Target, a DUF4174 domain-containing protein from Roseimaritima: MSDPNAFQPVLVIVDGAPALWRLSEPVEGSQSDGGALALAVFSDAERANQYGQSELGAGRFRIETPDPQVTVRVLAACVQQGVAVAVLNPTGTTAGRAFDLKAILRRVREQLRAGEPLQF

Starting antibody Fv, numbered sequentially along each chain: VH: QVQLVQSGAEVKKPGASVKVSCKASGYTSPAASLHWVRQAPGQGLEWMGTITLKNDKTNYAQKFQGRVSMTRDTSTSTVYMELSSLRYEDTAVYYCARVYYVPKVSSNIDYDEKEEYWGQGTLVTVSS VL: QSVLTQPASVSGSPGQSITISCTGTSSDDGLGEVISWYQQHPGKAPKLMIYEDDDRPSGVSSRFSGSKSGNTASLTISGLQAEDEADYYCFSQPFTDPDVFGGGTKLTVL

A model of the two together, with the target as the first chain:
């Protein structure tokens, strides 16, 4: 049974980079503050497409579902740029669950050290 | 409250082996890993390796490959580090450090806080 | 995977801010590493001050902060106090390479 609150990395790509979403309030337990940018992630291509159409406009975005290795590289690049969280299924001013990117990367690193396959 | 208690000081001859224990007691949550770190007199810290407590997978520093073994006895919450073919330069204080990640159950975020506990250290002296 | 270089010593006066550098943190695979900082007083086990570059464990003073930019991680201690006099080590946990400590920095409070 899948965890409905698990990290689910379908991405909207704008100008070769993952779409970012502006937080309206700080995320508790993270070093983000209000107004900071979060990585937008989506549970499926339909929600990603709705976001792209609504926020960016047709022809201005691409939807990708990277394999786990590429996903890790995207998350690491985000952290290096100061993006602390990902948010699930943002729509306008609301979003679902937030995920601490450093915690996700730490769990992946621990999986690799345990000899386990890379997965989210 | 977690405490790590290590076995007592040891004096060994060159060529012998030493086995140091590290026992956890008190409050326990699932530990992610345990590290062994040593410090020769007047020197800095040196990472020796890690045992992943989920499945006992070990990762050793290259310098110690072939000489170090890390094992665990889950019934006693004890991890062992054995270093073989001892040399004079293995004289050091040997520390264990147990790493815990405590999940935070929040309405809108999935994150952990790191807790890390260190043993008191075990002096191993290699002398003729 | 890489040697971590720290200055051998730094010094500061009470109330000042000081920064200890740790260089050699980059990785070629694009996955990077995380940096922790440890404080060690003579005869004692190390104490974790910063983990995952800039996170502070419970019970560690907010005078201690961490950052990382490019190949260099930094530990900053503001409002320097006599008890801050200790050895400080950076510790790298790369994604694909073994963990490694820096050589350590002796902080003297004058």

All structures and binding effects here are computed, and none has been tested experimentally.

## Variant 1

Following light-chain Asp55→Asn, the complex shows essentially unchanged predicted binding. In CDR-L2, Asp55 forms a salt bridge with target Lys102 and a hydrogen bond with target Gln31. Asn instead hydrogen-bonds to Lys102, which may offset the lost charge. The starting design remains the baseline.

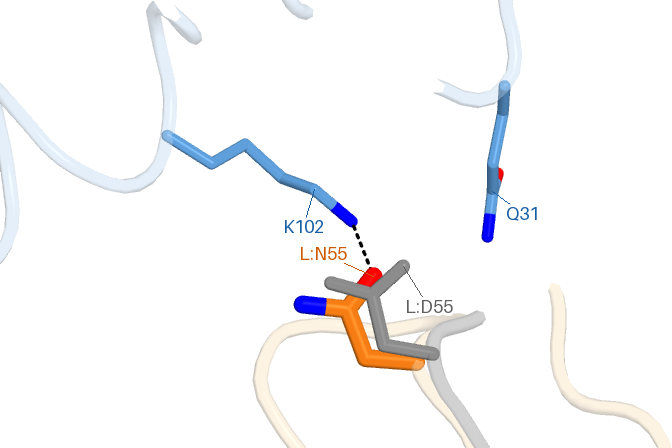
Light-chain Asp55→Asn near target Gln31 and Lys102, with the old side chain gray, the new one orange and target residues blue. Throughout, dashed lines are the polar contacts of just the one model drawn; the text follows the consensus of the predictions, so the two can differ.

## Variant 2

Heavy-chain Asp110→Glu is predicted to stabilize binding. In CDR-H3, Asp110 pairs with target Arg97 and Arg107 and bonds backbone to backbone with target Ala98. The longer Glu retains only the Arg97 salt bridge, while heavy-chain Ile109 gains contact with target Asp100. These contacts do not readily explain the improvement. The variant becomes the baseline.

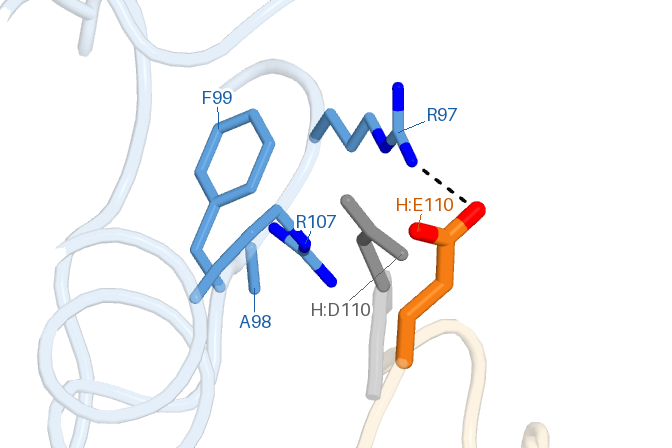
Heavy-chain Asp110→Glu near target Arg97, Ala98, Phe99 and Arg107.

## Variant 3

For predicted binding, heavy-chain Lys54→Arg + Asn108→Gly + Tyr111→Gly is beneficial. In CDR-H2, Arg54 preserves the salt bridge to target Glu116. Position 108 still only grazes target Ala98, and position 111 gives up its packing against target Asp100. Between them, heavy-chain Glu110 gains backbone hydrogen bonds to Ala98 and Asp100 and rests against target Phe99. The flexible glycines may let CDR-H3 settle along this strand, although no change is isolated. All three enter the baseline.

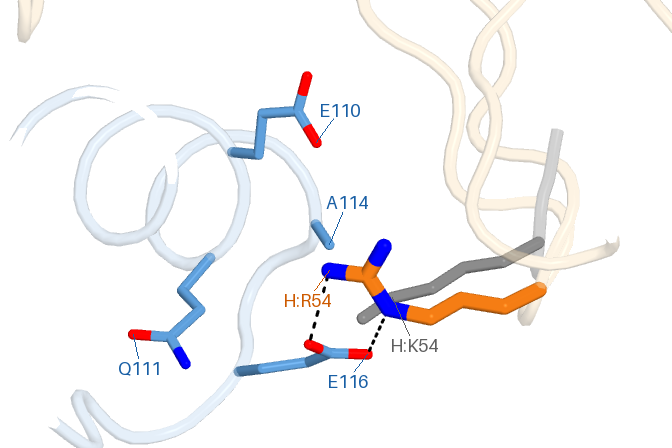
Heavy-chain Lys54→Arg near target Glu110, Gln111, Ala114 and Glu116.

## Variant 4

With light-chain Pro94→Gly, computed binding stays near the baseline. This CDR-L3 position hydrogen-bonds to target Arg113 through its backbone, which either residue can do. Light-chain Gly32 gains a bond to target Arg109, while heavy-chain Ser106 loses one to target Glu28. The change is not retained.

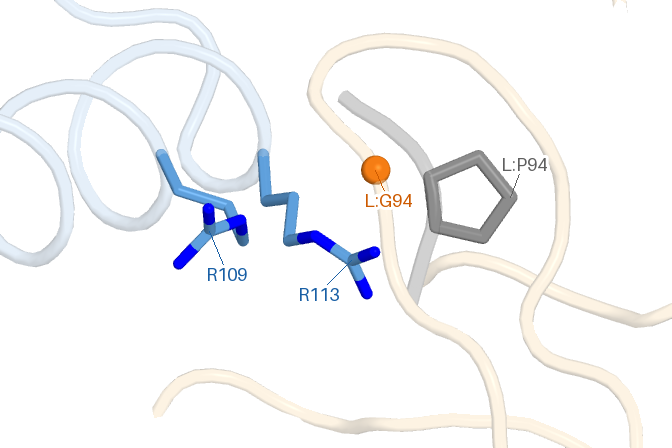
Light-chain Pro94→Gly near target Arg109 and Arg113.

## Variant 5

A binder carrying light-chain Asp55→Asn + Asp99→Leu is expected to track the baseline closely. Asn55 trades salt bridges with target Lys102 and Arg106 for a hydrogen bond to Lys102. In CDR-L3, Leu99 lies against target Arg113 where Asp formed a salt bridge. New backbone hydrogen bonds, from light-chain Gly30 to target Gln80 and light-chain Asp97 to Arg113, may compensate. The baseline stands.

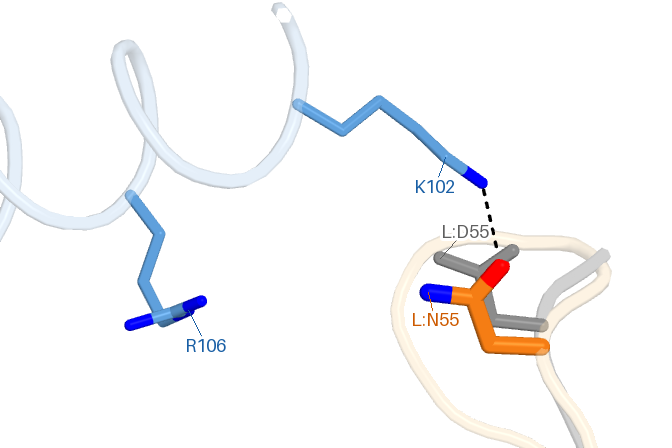
Light-chain Asp55→Asn near target Lys102 and Arg106.

## Variant 6

Following heavy-chain Arg54→Lys, modelled binding is about the same. Both basic side chains pair with target Glu116. This reversion suggests that the gain in variant 3 comes mainly from one or both glycines. Arg54 stays.

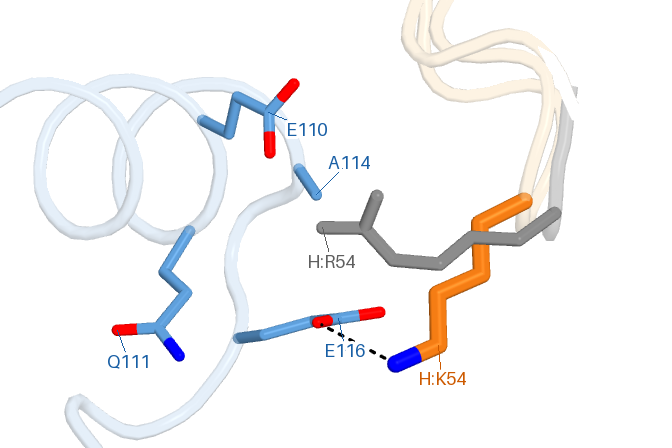
Heavy-chain Arg54→Lys near target Glu110, Gln111, Ala114 and Glu116.

## Variant 7

Light-chain Gln93→Thr is predicted to be neutral for binding. Both polar residues make only marginal contact with target Arg109 and Arg113, so shortening this CDR-L3 side chain appears to matter little. Gln93 is kept.

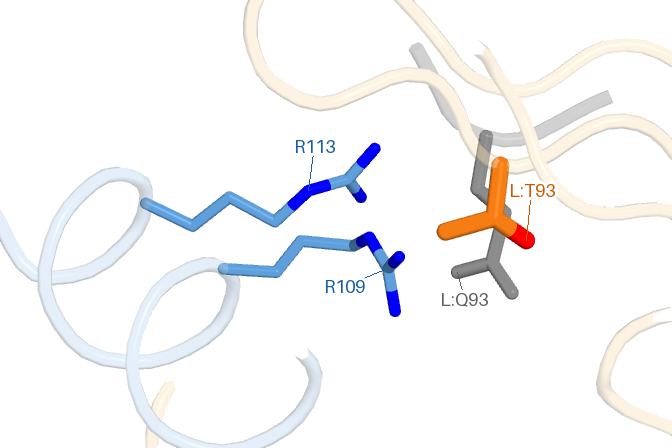
Light-chain Gln93→Thr near target Arg109 and Arg113.

## Variant 8

For computed binding, heavy-chain Arg54→Ile + Asp112→Gly is detrimental. Ile54 loses the salt bridge to target Glu116 and finds no stable replacement contact. In CDR-H3, Gly112 loses both the salt bridge to target Arg106 and the packing against target Ala103. Light-chain Asp55 also disengages from Arg106. Lost charge pairing plausibly explains the decline, but the two changes cannot be separated. Neither is retained.

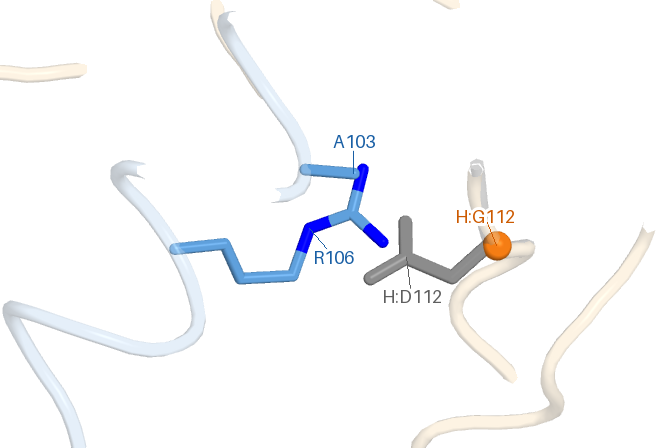
Heavy-chain Asp112→Gly near target Ala103 and Arg106.

## Variant 9

With heavy-chain Gly108→Tyr + Ile109→Ser + Gly111→Ile, predicted binding deteriorates relative to the baseline. Ile109 lies against target Val27, Val85, Ala98, Phe99 and Asp100, a largely nonpolar patch, whereas the small, polar Ser only hydrogen-bonds to target Arg97. Tyr108 contacts Val27 and Ala98, and Ile111 contacts Asp100, but heavy-chain Glu110 loses its backbone bonds to the strand. Lost hydrophobic burial, bulkier flanking residues or both may be responsible. The baseline is unchanged.

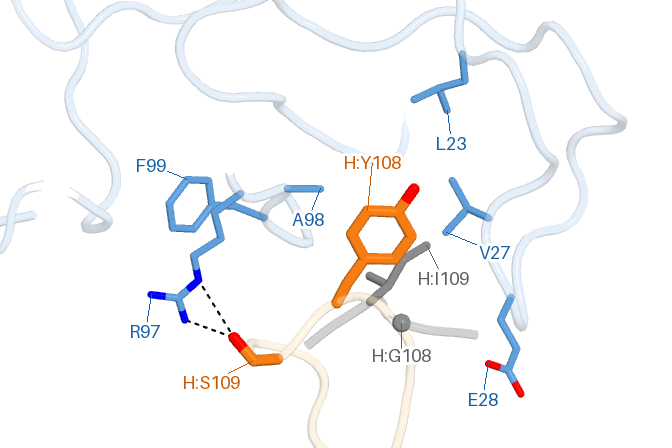
Heavy-chain Ile109→Ser and Gly108→Tyr near target Val27, Arg97, Ala98 and Phe99, with the old binder overlaid on the new pose.

## Variant 10

Heavy-chain Asp112→Glu + light-chain Asp29→Val is expected to leave the binder level with the baseline. Glu112 preserves the contact with target Ala103 and the salt bridge to target Arg106, suggesting that either acid fits. In CDR-L1, position 29 only brushes target Arr73 before and after. Neither change is kept.

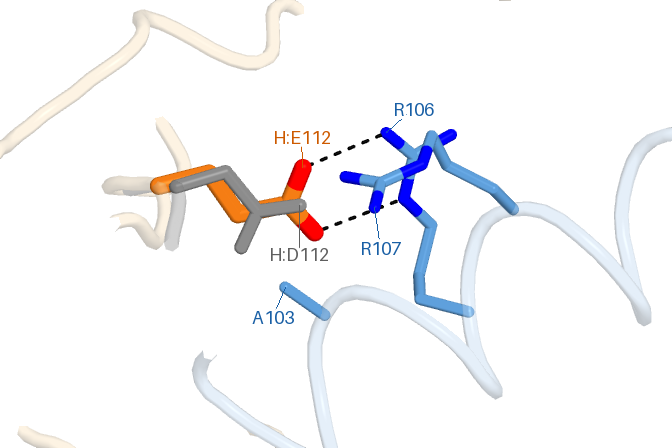
Heavy-chain Asp112→Glu near target Ala103, Arg106 and Arg107.

## Variant 11

Following heavy-chain Ala31→Ser + light-chain Phe95→His, predicted binding is largely unchanged. In CDR-H1, Ser31 gains a faint contact with target Glu110. In CDR-L3, Phe95 sits against target Leu105, Arg109 and Leu112, while the smaller, more polar His retains only Leu112. The contacts do not explain why this loss is tolerated. The baseline stands.

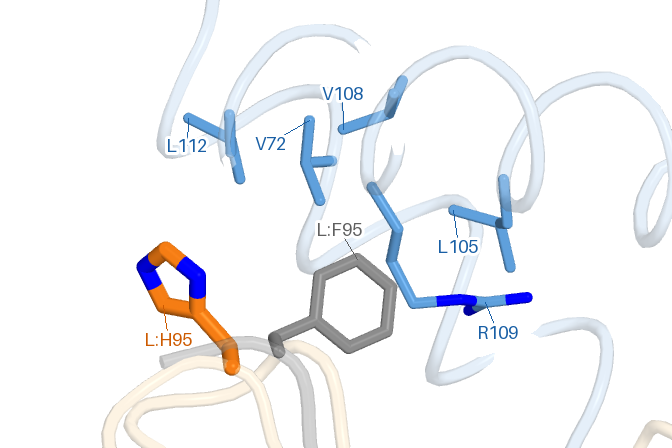
Light-chain Phe95→His near target Leu105, Arg109 and Leu112.

## Variant 12

Light-chain Gly30→Asn + Asp99→Arg is computed to be neutral for binding. Asn30 loses a marginal contact with target Arg73. Arg99 lies against target Arg113, replacing a salt bridge with neighbouring like charges. Together with variant 5, this suggests that the original charge pair contributes little. Neither change is retained.

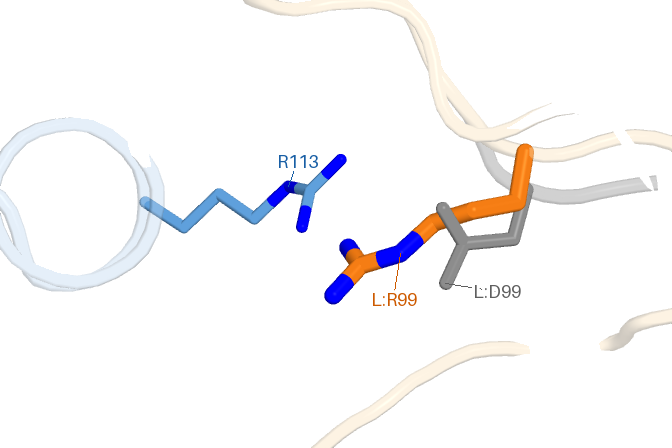
Light-chain Asp99→Arg near target Arg113.

## Variant 13

For modelled binding, light-chain Glu52→Asp + Pro94→Gly is beneficial. In CDR-L2, the shorter Asp52 keeps its backbone bond to target Lys102 and its packing and salt bridge with target Arg106, but loses the salt bridge to target Arg109. Gly94 still bonds to target Arg113. Because Pro94→Gly alone is neutral in variant 4, the gain probably depends on Asp52, alone or with Gly94, although the contacts do not show why. Both enter the baseline.

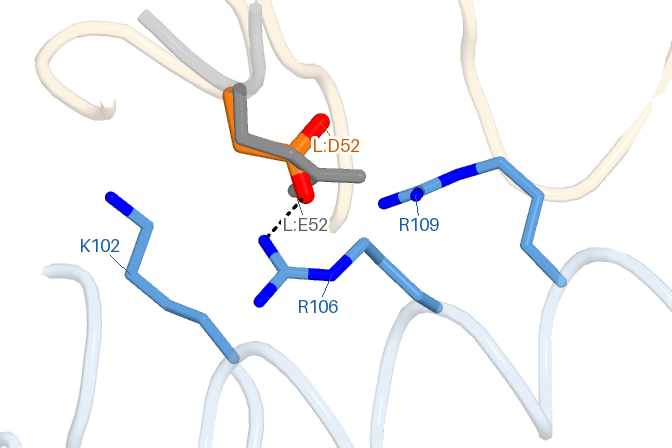
Light-chain Glu52→Asp near target Lys102, Arg106 and Arg109.

## Variant 14

With heavy-chain Thr52→Val + Tyr101→Val + Asp112→Lys, predicted binding deteriorates sharply. Val52 retains contact with target Ala114. In CDR-H3, Tyr101 rests against target Arg106 and Glu110 and hydrogen-bonds to the latter, whereas Val scarcely reaches either. Lys112 exchanges the Arg106 salt bridge for a backbone hydrogen bond and brings positive charge near target Arg107. Light-chain Asp52 and Asp55 also lose interactions with Arg106. Disruption around this arginine is a likely cause, though no single change is isolated. The baseline is kept.

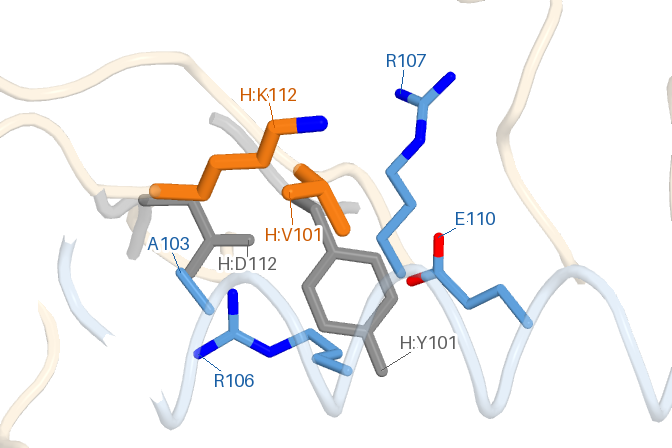
Heavy-chain Asp112→Lys and Tyr101→Val near target Ala103, Arg106, Arg107 and Glu110.

## Variant 15

A binder carrying heavy-chain Ile109→Phe + Glu110→Asp + light-chain Asp52→Glu is expected to underperform the baseline. The larger Phe109 leaves target Val85 and Phe99 and reaches target Val27, Gly29 and Ser30. Asp110 keeps the backbone bonds but shifts its salt bridge from target Arg97 to Arg107, and Glu52 regains its pairing with target Arg109. Despite added contacts, a poorer fit at 109 or reversal of the earlier acid changes could explain the decline. None is retained.

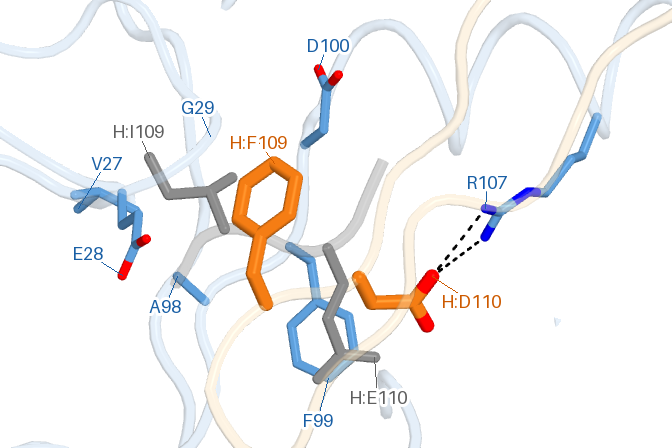
Heavy-chain Ile109→Phe and Glu110→Asp near target Val27, Gly29, Ala98, Phe99, Asp100 and Arg107.

## Final design

Variant 13 is the best design and is predicted to bind far better than the starting Fv. It carries heavy-chain Lys54→Arg + Asn108→Gly + Asp110→Glu + Tyr111→Gly and light-chain Glu52→Asp + Pro94→Gly.

Final sequence: VH: QVQLVQSGAEVKKPGASVKVSCKASGYTSPAASLHWVRQAPGQGLEWMGTITLRNDKTNYAQKFQGRVSMTRDTSTSTVYMELSSLRYEDTAVYYCARVYYVPKVSSGIEGDEKEEYWGQGTLVTVSS VL: QSVLTQPASVSGSPGQSITISCTGTSSDDGLGEVISWYQQHPGKAPKLMIYDDDDRPSGVSSRFSGSKSGNTASLTISGLQAEDEADYYCFSQGFTDPDVFGGGTKLTVL

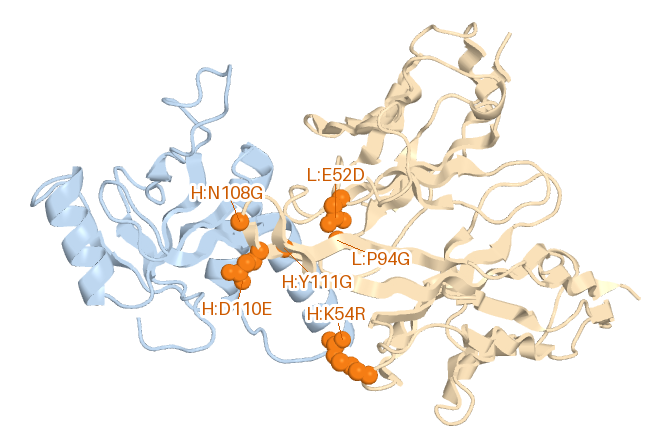
The final complex, with the target pale blue, the binder pale orange and side chains that differ from the start shown as orange spheres.

## What the predictions favor

Along the target's Arg97–Asp100 strand, the predictions favor Ile at heavy-chain 109 for hydrophobic packing and Glu at 110 for pairing with Arg97. Flanking glycines at 108 and 111 appear to help the loop bond to the strand's backbone.

On the adjacent target helix, they favor surrounding Arg106 with an acid at heavy-chain 112, Tyr at heavy-chain 101 and the short Asp at light-chain 52. Arg or Lys at heavy-chain 54 suits target Glu116. Light-chain 55, 95 and 99 also contact the helix but tolerate the substitutions tried.

The combinations to avoid remove the charges at heavy-chain 54 and 112, pair a basic 112 with loss of Tyr101, or replace Ile109 while altering its neighbours. These cautions rest on grouped changes, so individual contributions remain uncertain. Extra salt bridges alone are a poor guide to predicted binding at this site.